Side-chain edits in a minibinder against methylmalonic aciduria and homocystinuria type D protein

The target was the methylmalonic aciduria and homocystinuria type D protein from Pleurocapsales, or possibly one domain of it: MRSPPNLVFKLNIFNPSSKTKVDVCVASPHQFALEHQQQFLPSWSTPLSYLILVLQQSSISLKESTLEVAAEKERLRAEFIRFGCSLLFTLQDRGYNSDLFDPRTGYPLLASQDMTWDDNAAVKAVLNYPVVNYQQCSLITHPIWEDHVYPSTIATTAPQVLVESGLKQAIATQNWQLK

The starting design was a minibinder of 74 residues: GEKEFLQLVDDVEALIRKFGKLHGATPEEVEEAVRKAKEYLEAHKAELNEDEKMIDAIVEIVGEARQKFIEARK

Modelled complex:
């Protein structure tokens, strides 16, 4: 019932192509991200303003290590990177740092890095969603979708009003439906 | 399809141009990186018929361009 302390706002989205849901959670950075920003995003001279957590509902449970799960993860990664690039273009055109972390590797798309990003740790720290272990793998548990969730992260120095307008543009470009 | 491929080419070009601005690349460096990226995409067009392969191409091509721009600045 309590709101996560870092959450600024959340958008509930429907992806009609896959008939699945997306949560876009805009949050203040957690302490670890601020302390290690120079390692995640070493070329950024301005402190992080927001983390934008993009949580996609998967069509199947993501807990197993099957070929079907691997293929679903890659489909969701592709959706995220497309969405994230639309947002990055908008925010960087306005003169703000923005980047996405590749969910497969933890590397930022645009910047160099000394440390890789962990999406599960970020979702746990920012949203307080549980992380459980299954067969020695960490899994995020979404409060409604359970283990049918694929987490990903965008970081930015842009102000909230531009994040909001940039998100609306990226959602429209992706043919996603804001609910 | 052809529409999705043309969008991929546009996305890669846009990323390289924004990336060049981020790292202070010269116009000549940016145009060369865009040209090489387009040549690569055209040469592999038949293989780039799945979203996953298109995204891998974006990540790889942009990463190579980024490294070249960074190294040119040392």
């Amino acid at each position: 019932m309590r709101s996560p302390p870092n959450l600024v706002f959340k958008l509930n989205i429907f992806n009609p192509s896959s008939k699945t849901k997306v949560d876009v959670c805009v949050a203040s950075p957690h302490q670890f991200a601020l302390e290690h920003q120079q390692q995640f995003l070493p070329s950024w001279s301005t402190p992080l303003s927001y983390l934008i957590l993009v949580l996609q509902q998967s069509s199947i449970s993501l807990k197993e290590s099957t070929l079907e799960v691997a293929a679903e993860k890659e489909r969701l990664r592709a959706e995220f990177i497309r969405f994230g690039c639309s947002l990055l273009f908008t925010l960087q055109d306005r003169g703000y740092n923005s980047d996405l972390f590749d969910p497969r590797t933890g590397y930022p798309l645009l910047a160099s890095q000394d440390m890789t990003w962990d999406d599960n740790a970020a979702v746990k720290a920012v949203l307080n969603y549980p992380v459980v272990n299954y067969q020695q793998c960490s899994l995020i548990t979404h409060p409604i979708w359970e283990d049918h969730v694929y987490p990903s992260t965008i970081a930015t120095t842009a102000p909230q009003v531009l994040v909001e307008s940039g998100l609306k543009q990226a959602i429209a470009t992706q043919n996603w439906q804001l609910k | 399809g052809e529409k999705e491929f043309l969008q991929l080419v546009d996305d890669v070009e846009a990323l390289i141009r924004k990336f060049g601005k981020l790292h202070g690349a010269t116009p000549e460096e940016v145009e060369e990186a865009v040209r090489k990226a387009k040549e690569y995409l055209e040469a592999h067009k038949a293989e780039l018929n799945e979203d996953e392969k298109m995204i891998d191409a974006i990540v790889e091509i942009v990463g190579e361009a980024r490294q070249k721009f960074i190294e040119a600045r040392k």

The site on the target consisted of a helical face and neighbouring loops. The helical face mixed nonpolar residues (Ala78, Ile81, Cys85, Phe89) with charged ones (Glu74, Arg77, Arg82, Asp93), while the loops included Asp102, Arg104 and the stretch from Pro108 to Gln113.

The starting binder met this surface with helices 1 and 3. From helix 1, Leu15 and Lys18 lay against target Phe89, Lys18 paired with target Asp93, and Phe19 rested on target Leu110. From helix 3, Glu52 touched target Glu74, Ile55 covered target Ala78 and Ile81, and Arg66 reached target Leu110. Salt bridges joined binder Asp51 to target Arg82, and binder Asp56 to target Arg77 and Arg104.

All structures and outcomes here were computed, and none was measured at the bench. Each candidate carried one edit to the template, meaning the best binder so far, and was ranked against it.

Candidate 1. The predicted outcome of Ala14Arg, in helix 1, was a large improvement in engagement of the target. Alanine had made no lasting contact, whereas arginine lay against target Phe89 and formed a salt bridge with target Asp93. Elsewhere, binder Lys18 reached target Gln92, binder Leu22 met target Ala111, and binder Arg66 gained a hydrogen bond to the backbone of target Pro108. A side chain large enough to reach the phenyl ring probably helped, although the new contacts arrived together and could not be weighed separately. This candidate became the template.

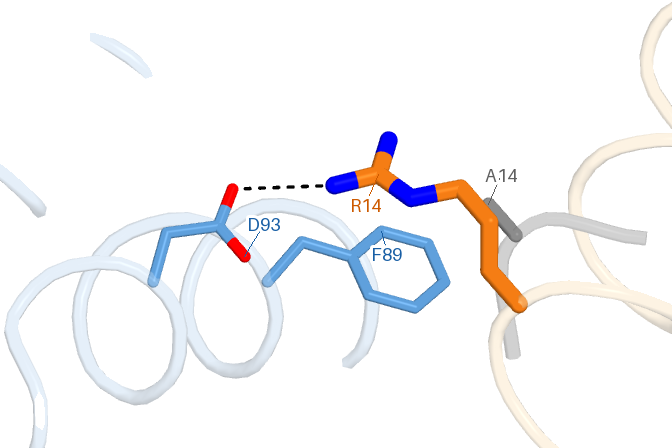
Ala14Arg is shown with the old side chain in gray, the new one in orange, and target Phe89 and Asp93 in blue. The close-ups each come from a single predicted structure, whose polar contacts are dashed; the text follows the consensus of the predictions, so the two can differ.

Candidate 2. Carrying His23Tyr in helix 1, the binder was predicted to interact with the target more weakly than the template did. Histidine had hydrogen-bonded to the backbone of target Leu110 while nestling against Ala111 and Ser112 in the same loop. Tyrosine traded these contacts for a hydrogen bond to the backbone of target Ser112, and binder Leu22 parted from target Ala111. The longer side chain apparently could not reproduce the fit of the imidazole. His23 was retained.

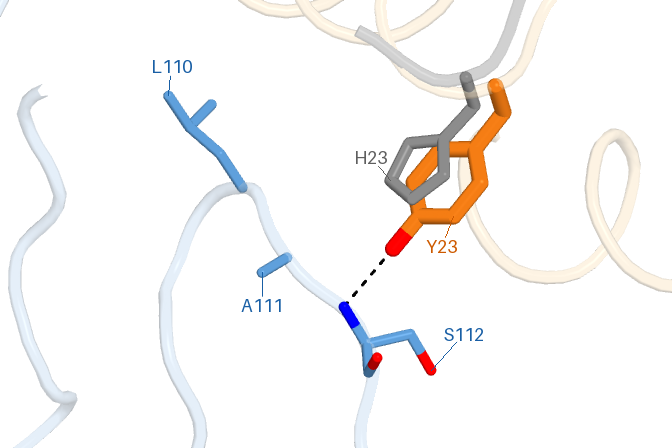
His23Tyr is shown beside target Leu110, Ala111 and Ser112.

Candidate 3. When Leu15Trp was applied to helix 1, the modelled hold on the target weakened. Leucine had sat against target Cys85, Phe89 and Leu109. Tryptophan kept the cysteine and phenylalanine contacts but exchanged target Leu109 for Leu88 and Leu110. Further along the helix, binder Leu22 lost target Leu110 and Ala111, and binder His23 lost its backbone hydrogen bond. The bulky indole may have wedged this end of the helix away from the target loop. The edit was dropped.

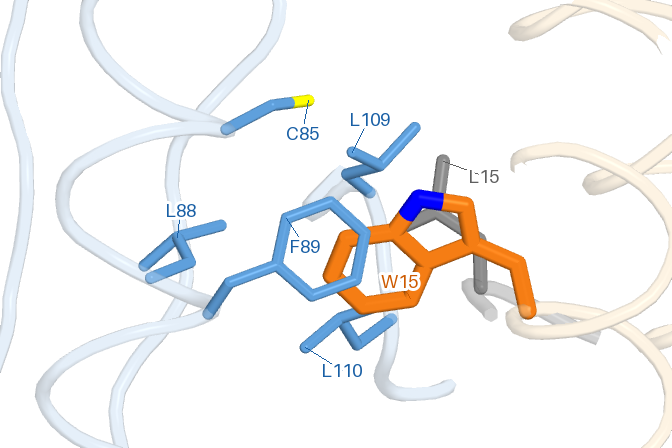
Leu15Trp is shown among target Cys85, Leu88, Phe89, Leu109 and Leu110.

Candidate 4. The computed binding outcome for Arg66Lys in helix 3, compared with the template, was a large gain. Arginine had hydrogen-bonded to the backbone of target Pro108 and Leu109. Lysine preserved those bonds, added another to the backbone of target Ala111, and settled against target Leu110 and Ala111. An ammonium group can donate hydrogen bonds in several directions from a compact centre, which probably suited the carbonyl oxygens of this loop better than a flat guanidinium group. Lys66 was carried forward.

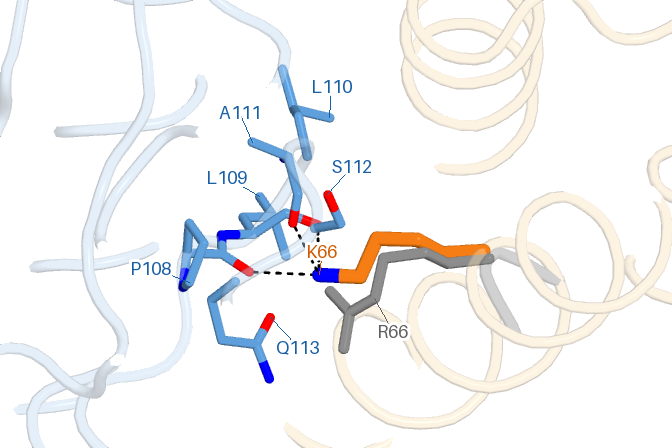
Arg66Lys is shown with the target residues from Pro108 to Gln113.

Candidate 5. In the Lys18Tyr variant, predicted binding was about as strong as in the template. This helix 1 lysine had touched target Phe89 and Gln92 and formed a salt bridge with target Asp93, while tyrosine kept only the glutamine contact. The ion pair therefore seemed dispensable, perhaps because binder Arg14 could also pair with that aspartate. The template kept Lys18.

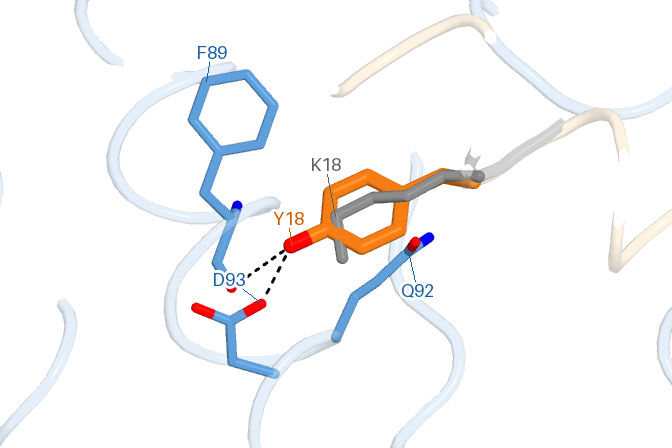
Lys18Tyr is shown near target Phe89, Gln92 and Asp93.

Candidate 6. Ile55Ala, in helix 3, was evaluated, and the computed verdict was neutral. Isoleucine had covered target Ala78, Ile81 and Arg82. Alanine lost the arginine but still reached the others, and binder Lys18 slipped off target Phe89. The helices evidently ran close enough here for a methyl group to maintain the nonpolar contact. The edit was not adopted.

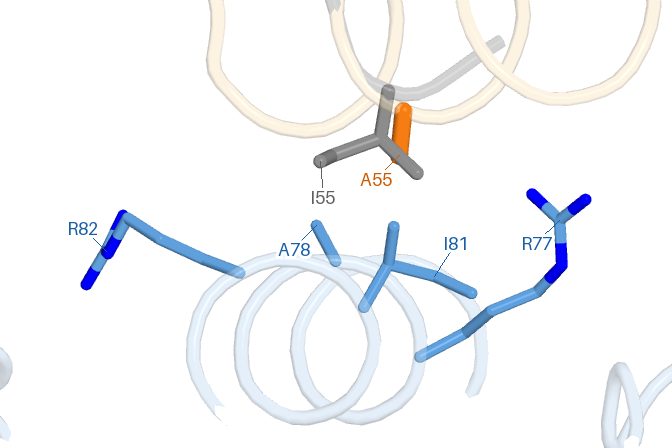
Ile55Ala is shown with target Arg77, Ala78, Ile81 and Arg82.

Candidate 7. For engagement of the target, the predicted outcome of Ile58Leu in helix 3 was an improvement. Isoleucine had made no persistent contact with the target, and leucine only grazed target Leu109. So faint a contact did not explain the result. Leucine generally suits a helix better than the beta-branched isoleucine, so an effect within the binder was possible. Leu58 entered the template.

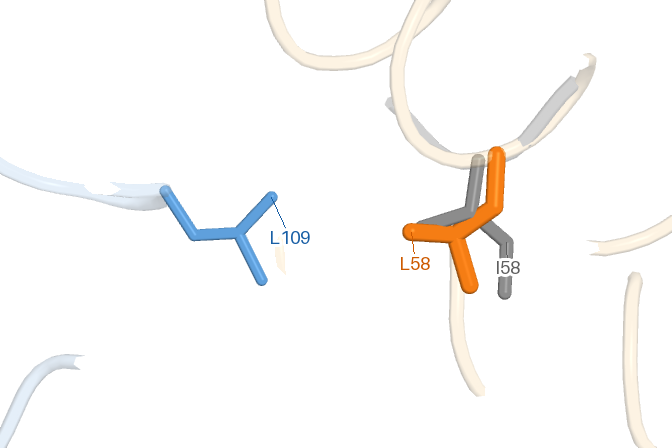
Ile58Leu is shown next to target Leu109.

Candidate 8. Carrying Asn49Asp, the binder formed a modelled interaction that roughly matched that of the template. The position lay in a binder loop, and neither the amide nor the carboxylate made sustained contact with the target. The added charge was presumably too remote to matter, and the template was left as it was.

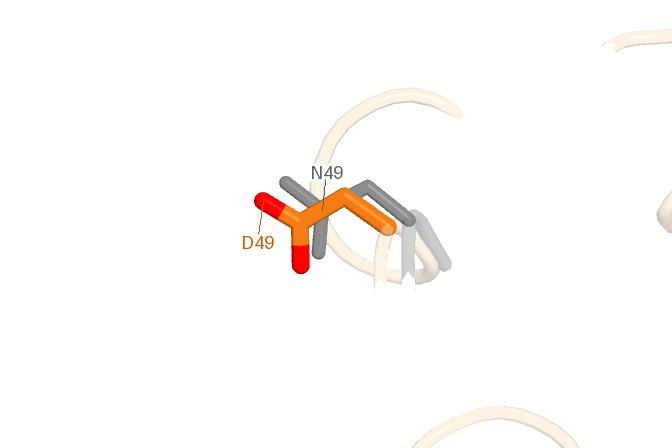
Asn49Asp is shown with no target residue close enough to be drawn.

Candidate 9. With Val59Phe applied to helix 3, binding was expected to weaken. Valine had lightly brushed target Arg77, Ile81, Asp102 and Leu109, and phenylalanine pressed against all of these except the arginine. Binder Glu4 and Gln7 gained contact with target Arg82, as did binder Asp51 with target Ala78. However, binder Leu15 and Leu22 both lost target Leu110, and Leu22 also left target Ser43. The ring may have tilted the binder toward the target's helical face at the expense of more useful loop contacts. Val59 stayed.

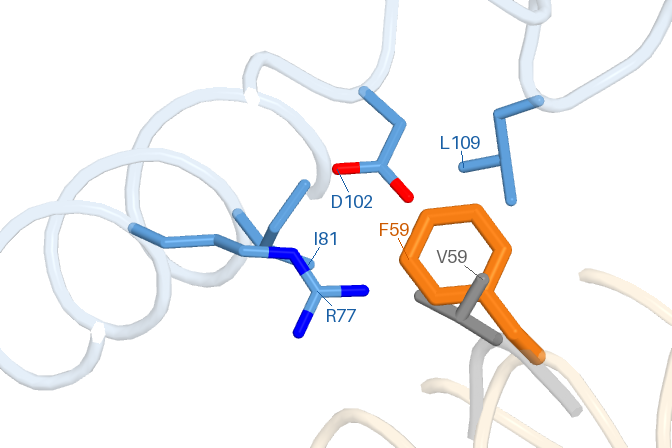
Val59Phe is shown among target Arg77, Ile81, Asp102 and Leu109.

Candidate 10. Against the template, the predicted binding outcome for Lys66Glu in helix 3 was a large loss. The lysine's hydrogen bonds and packing along target Pro108 to Ala111 disappeared. In an altered pose, glutamate formed a salt bridge with target Arg77 but lay near the negative charge of target Asp102. Binder Lys18 also lost its pairing with target Asp93, and binder Leu22 came away from target Ser43 and Leu110. A carboxylate cannot donate hydrogen bonds to backbone carbonyls, so the edit probably removed an anchor. Lys66 remained in the template.

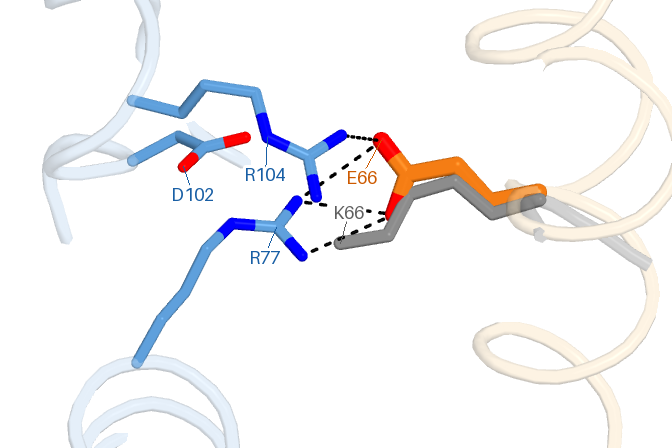
Lys66Glu is shown with target Arg77, Asp102 and Arg104, the old binder being laid onto the new pose.

Candidate 11. In the Glu52Tyr variant, the computed association was about as strong as in the template. This helix 3 glutamate had leaned on target Glu74 and Arg75 without forming a salt bridge. Tyrosine touched only target Glu74, while binder Leu15 picked up contact with target Cys85. Neither a negative charge nor an aromatic ring appeared to offer an advantage here, and the edit was set aside.

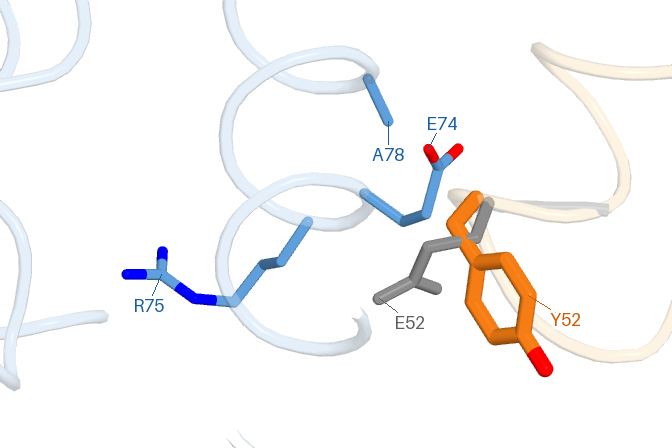
Glu52Tyr is shown beside target Glu74, Arg75 and Ala78.

Candidate 12. Ile55Tyr, in helix 3, received a neutral verdict in the prediction. Tyrosine lay against target Ala78, Ile81 and Arg82, just as isoleucine had, and binder Leu58 made fuller contact with target Leu109. Together with the alanine result, this suggested that position 55 tolerated a wide range of sizes without rewarding extra bulk. Ile55 was kept.

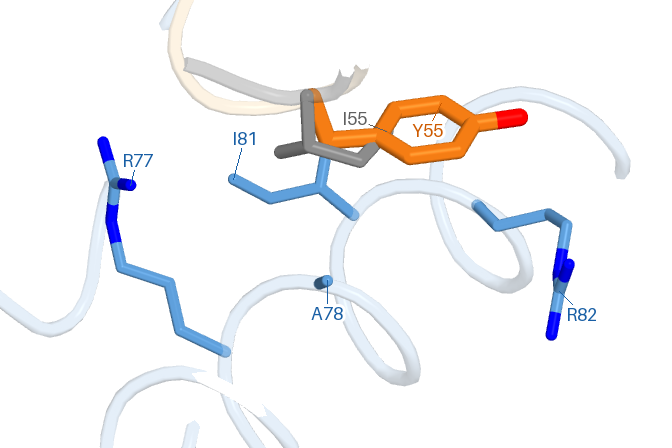
Ile55Tyr is shown with target Arg77, Ala78, Ile81 and Arg82.

Candidate 13. The outcome of Phe19Ala, in helix 1, was an improvement in predicted engagement of the target. Phenylalanine had rested on target Leu110, which alanine scarcely reached. In exchange, binder Leu15 gained contact with target Cys85, and binder Leu58 closed on target Leu109. Removing the ring may have let the surrounding side chains seat more snugly, a sign that a residue can touch the target without helping overall. Ala19 was carried forward.

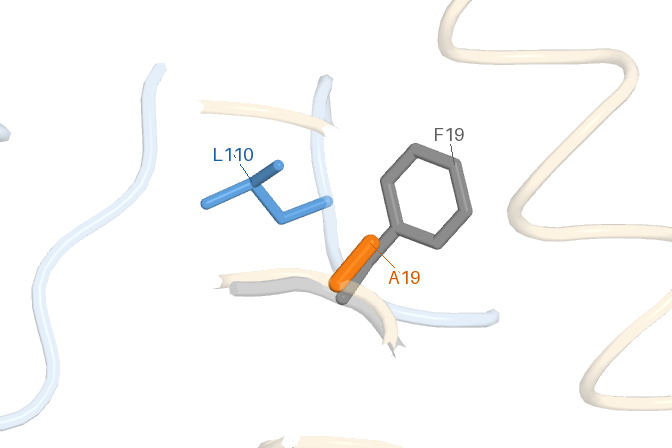
Phe19Ala is shown next to target Leu110.

Candidate 14. Carrying Arg14Val in helix 1, the binder was predicted to engage the target about as well as the template. Valine gave up the salt bridge with target Asp93 but still lay against target Phe89, and binder Asp51 no longer sat near the like charge of target Glu79. Arginine and valine shared the ring contact that alanine had lacked, so that packing probably mattered more than the charge, although the two comparisons used different templates. Arg14 was retained.

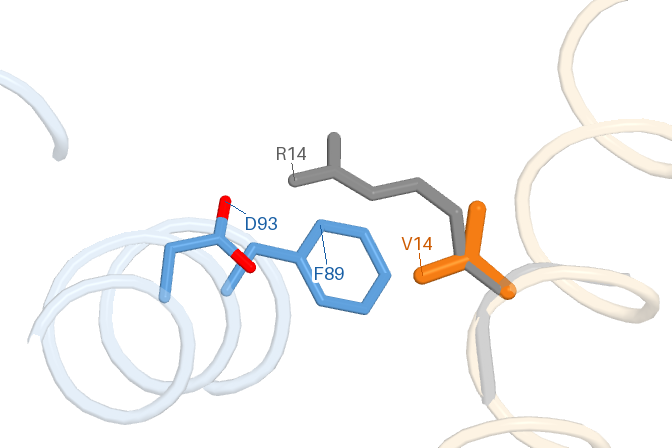
Arg14Val is shown with target Phe89 and Asp93.

Candidate 15. When Asp11Asn was applied to helix 1, modelled binding persisted essentially unchanged. Aspartate and asparagine both rested against target Phe89. They are nearly identical in shape, and this contact apparently did not depend on charge. The template kept Asp11.

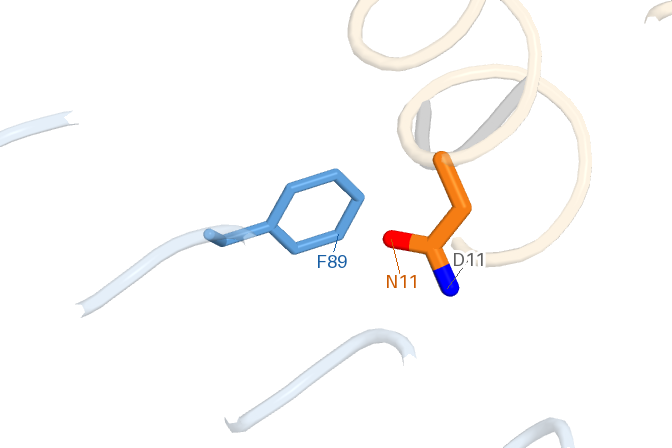
Asp11Asn is shown beside target Phe89.

Candidate 16. Relative to the template, the computed binding outcome for Ile70Asn in helix 3 was neither a gain nor a loss. Isoleucine had lain against target Ser112, which asparagine only skimmed, and binder Asp51 was again no longer close to target Glu79. A nonpolar contact with a small polar residue at the edge of the site was probably worth little. The edit was not taken up.

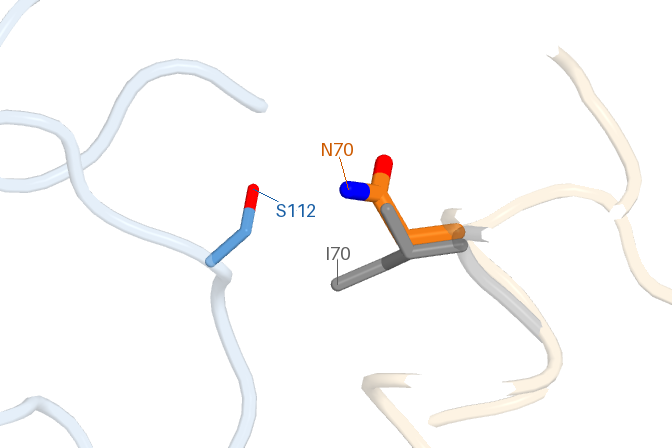
Ile70Asn is shown next to target Ser112.

The best design overall was candidate 13, which combined Ala14Arg, Phe19Ala, Ile58Leu and Arg66Lys. It ranked far above the starting design, and its interface was predicted with confidence.

Its sequence was: GEKEFLQLVDDVERLIRKAGKLHGATPEEVEEAVRKAKEYLEAHKAELNEDEKMIDALVEIVGEAKQKFIEARK

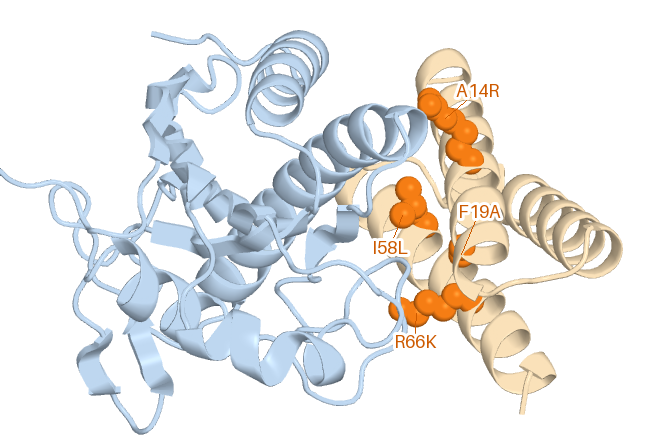
The whole final complex is shown with the target in pale blue, the binder in pale orange, and the side chains that differ from the start as orange spheres.

Above all, the predictions favored a close fit to the target loop from Pro108 to Ser112. Lysine at binder position 66, hydrogen-bonded to that backbone, did far better than arginine or glutamate, and histidine at binder position 23 did better than tyrosine. Every candidate that ranked lower also lost some contact between binder Leu22 and this loop. On the target's helical face, the predictions favored a residue at binder position 14 that could reach target Phe89, with arginine and valine serving about equally.

Between these regions, the predictions favored modest nonpolar side chains on the binder: Leu15, Ala19, Leu58 and Val59, gathered around target Ile81, Cys85, Leu109 and Leu110. Binder positions 11, 18, 49, 52, 55 and 70 tolerated the replacements tried, while the salt-bridging Asp51 and Asp56 of the binder were never edited, so their worth remained untested. The features to avoid, as modelled, were a negative charge at binder position 66, tyrosine at 23, and aromatic bulk at 15, 19 or 59.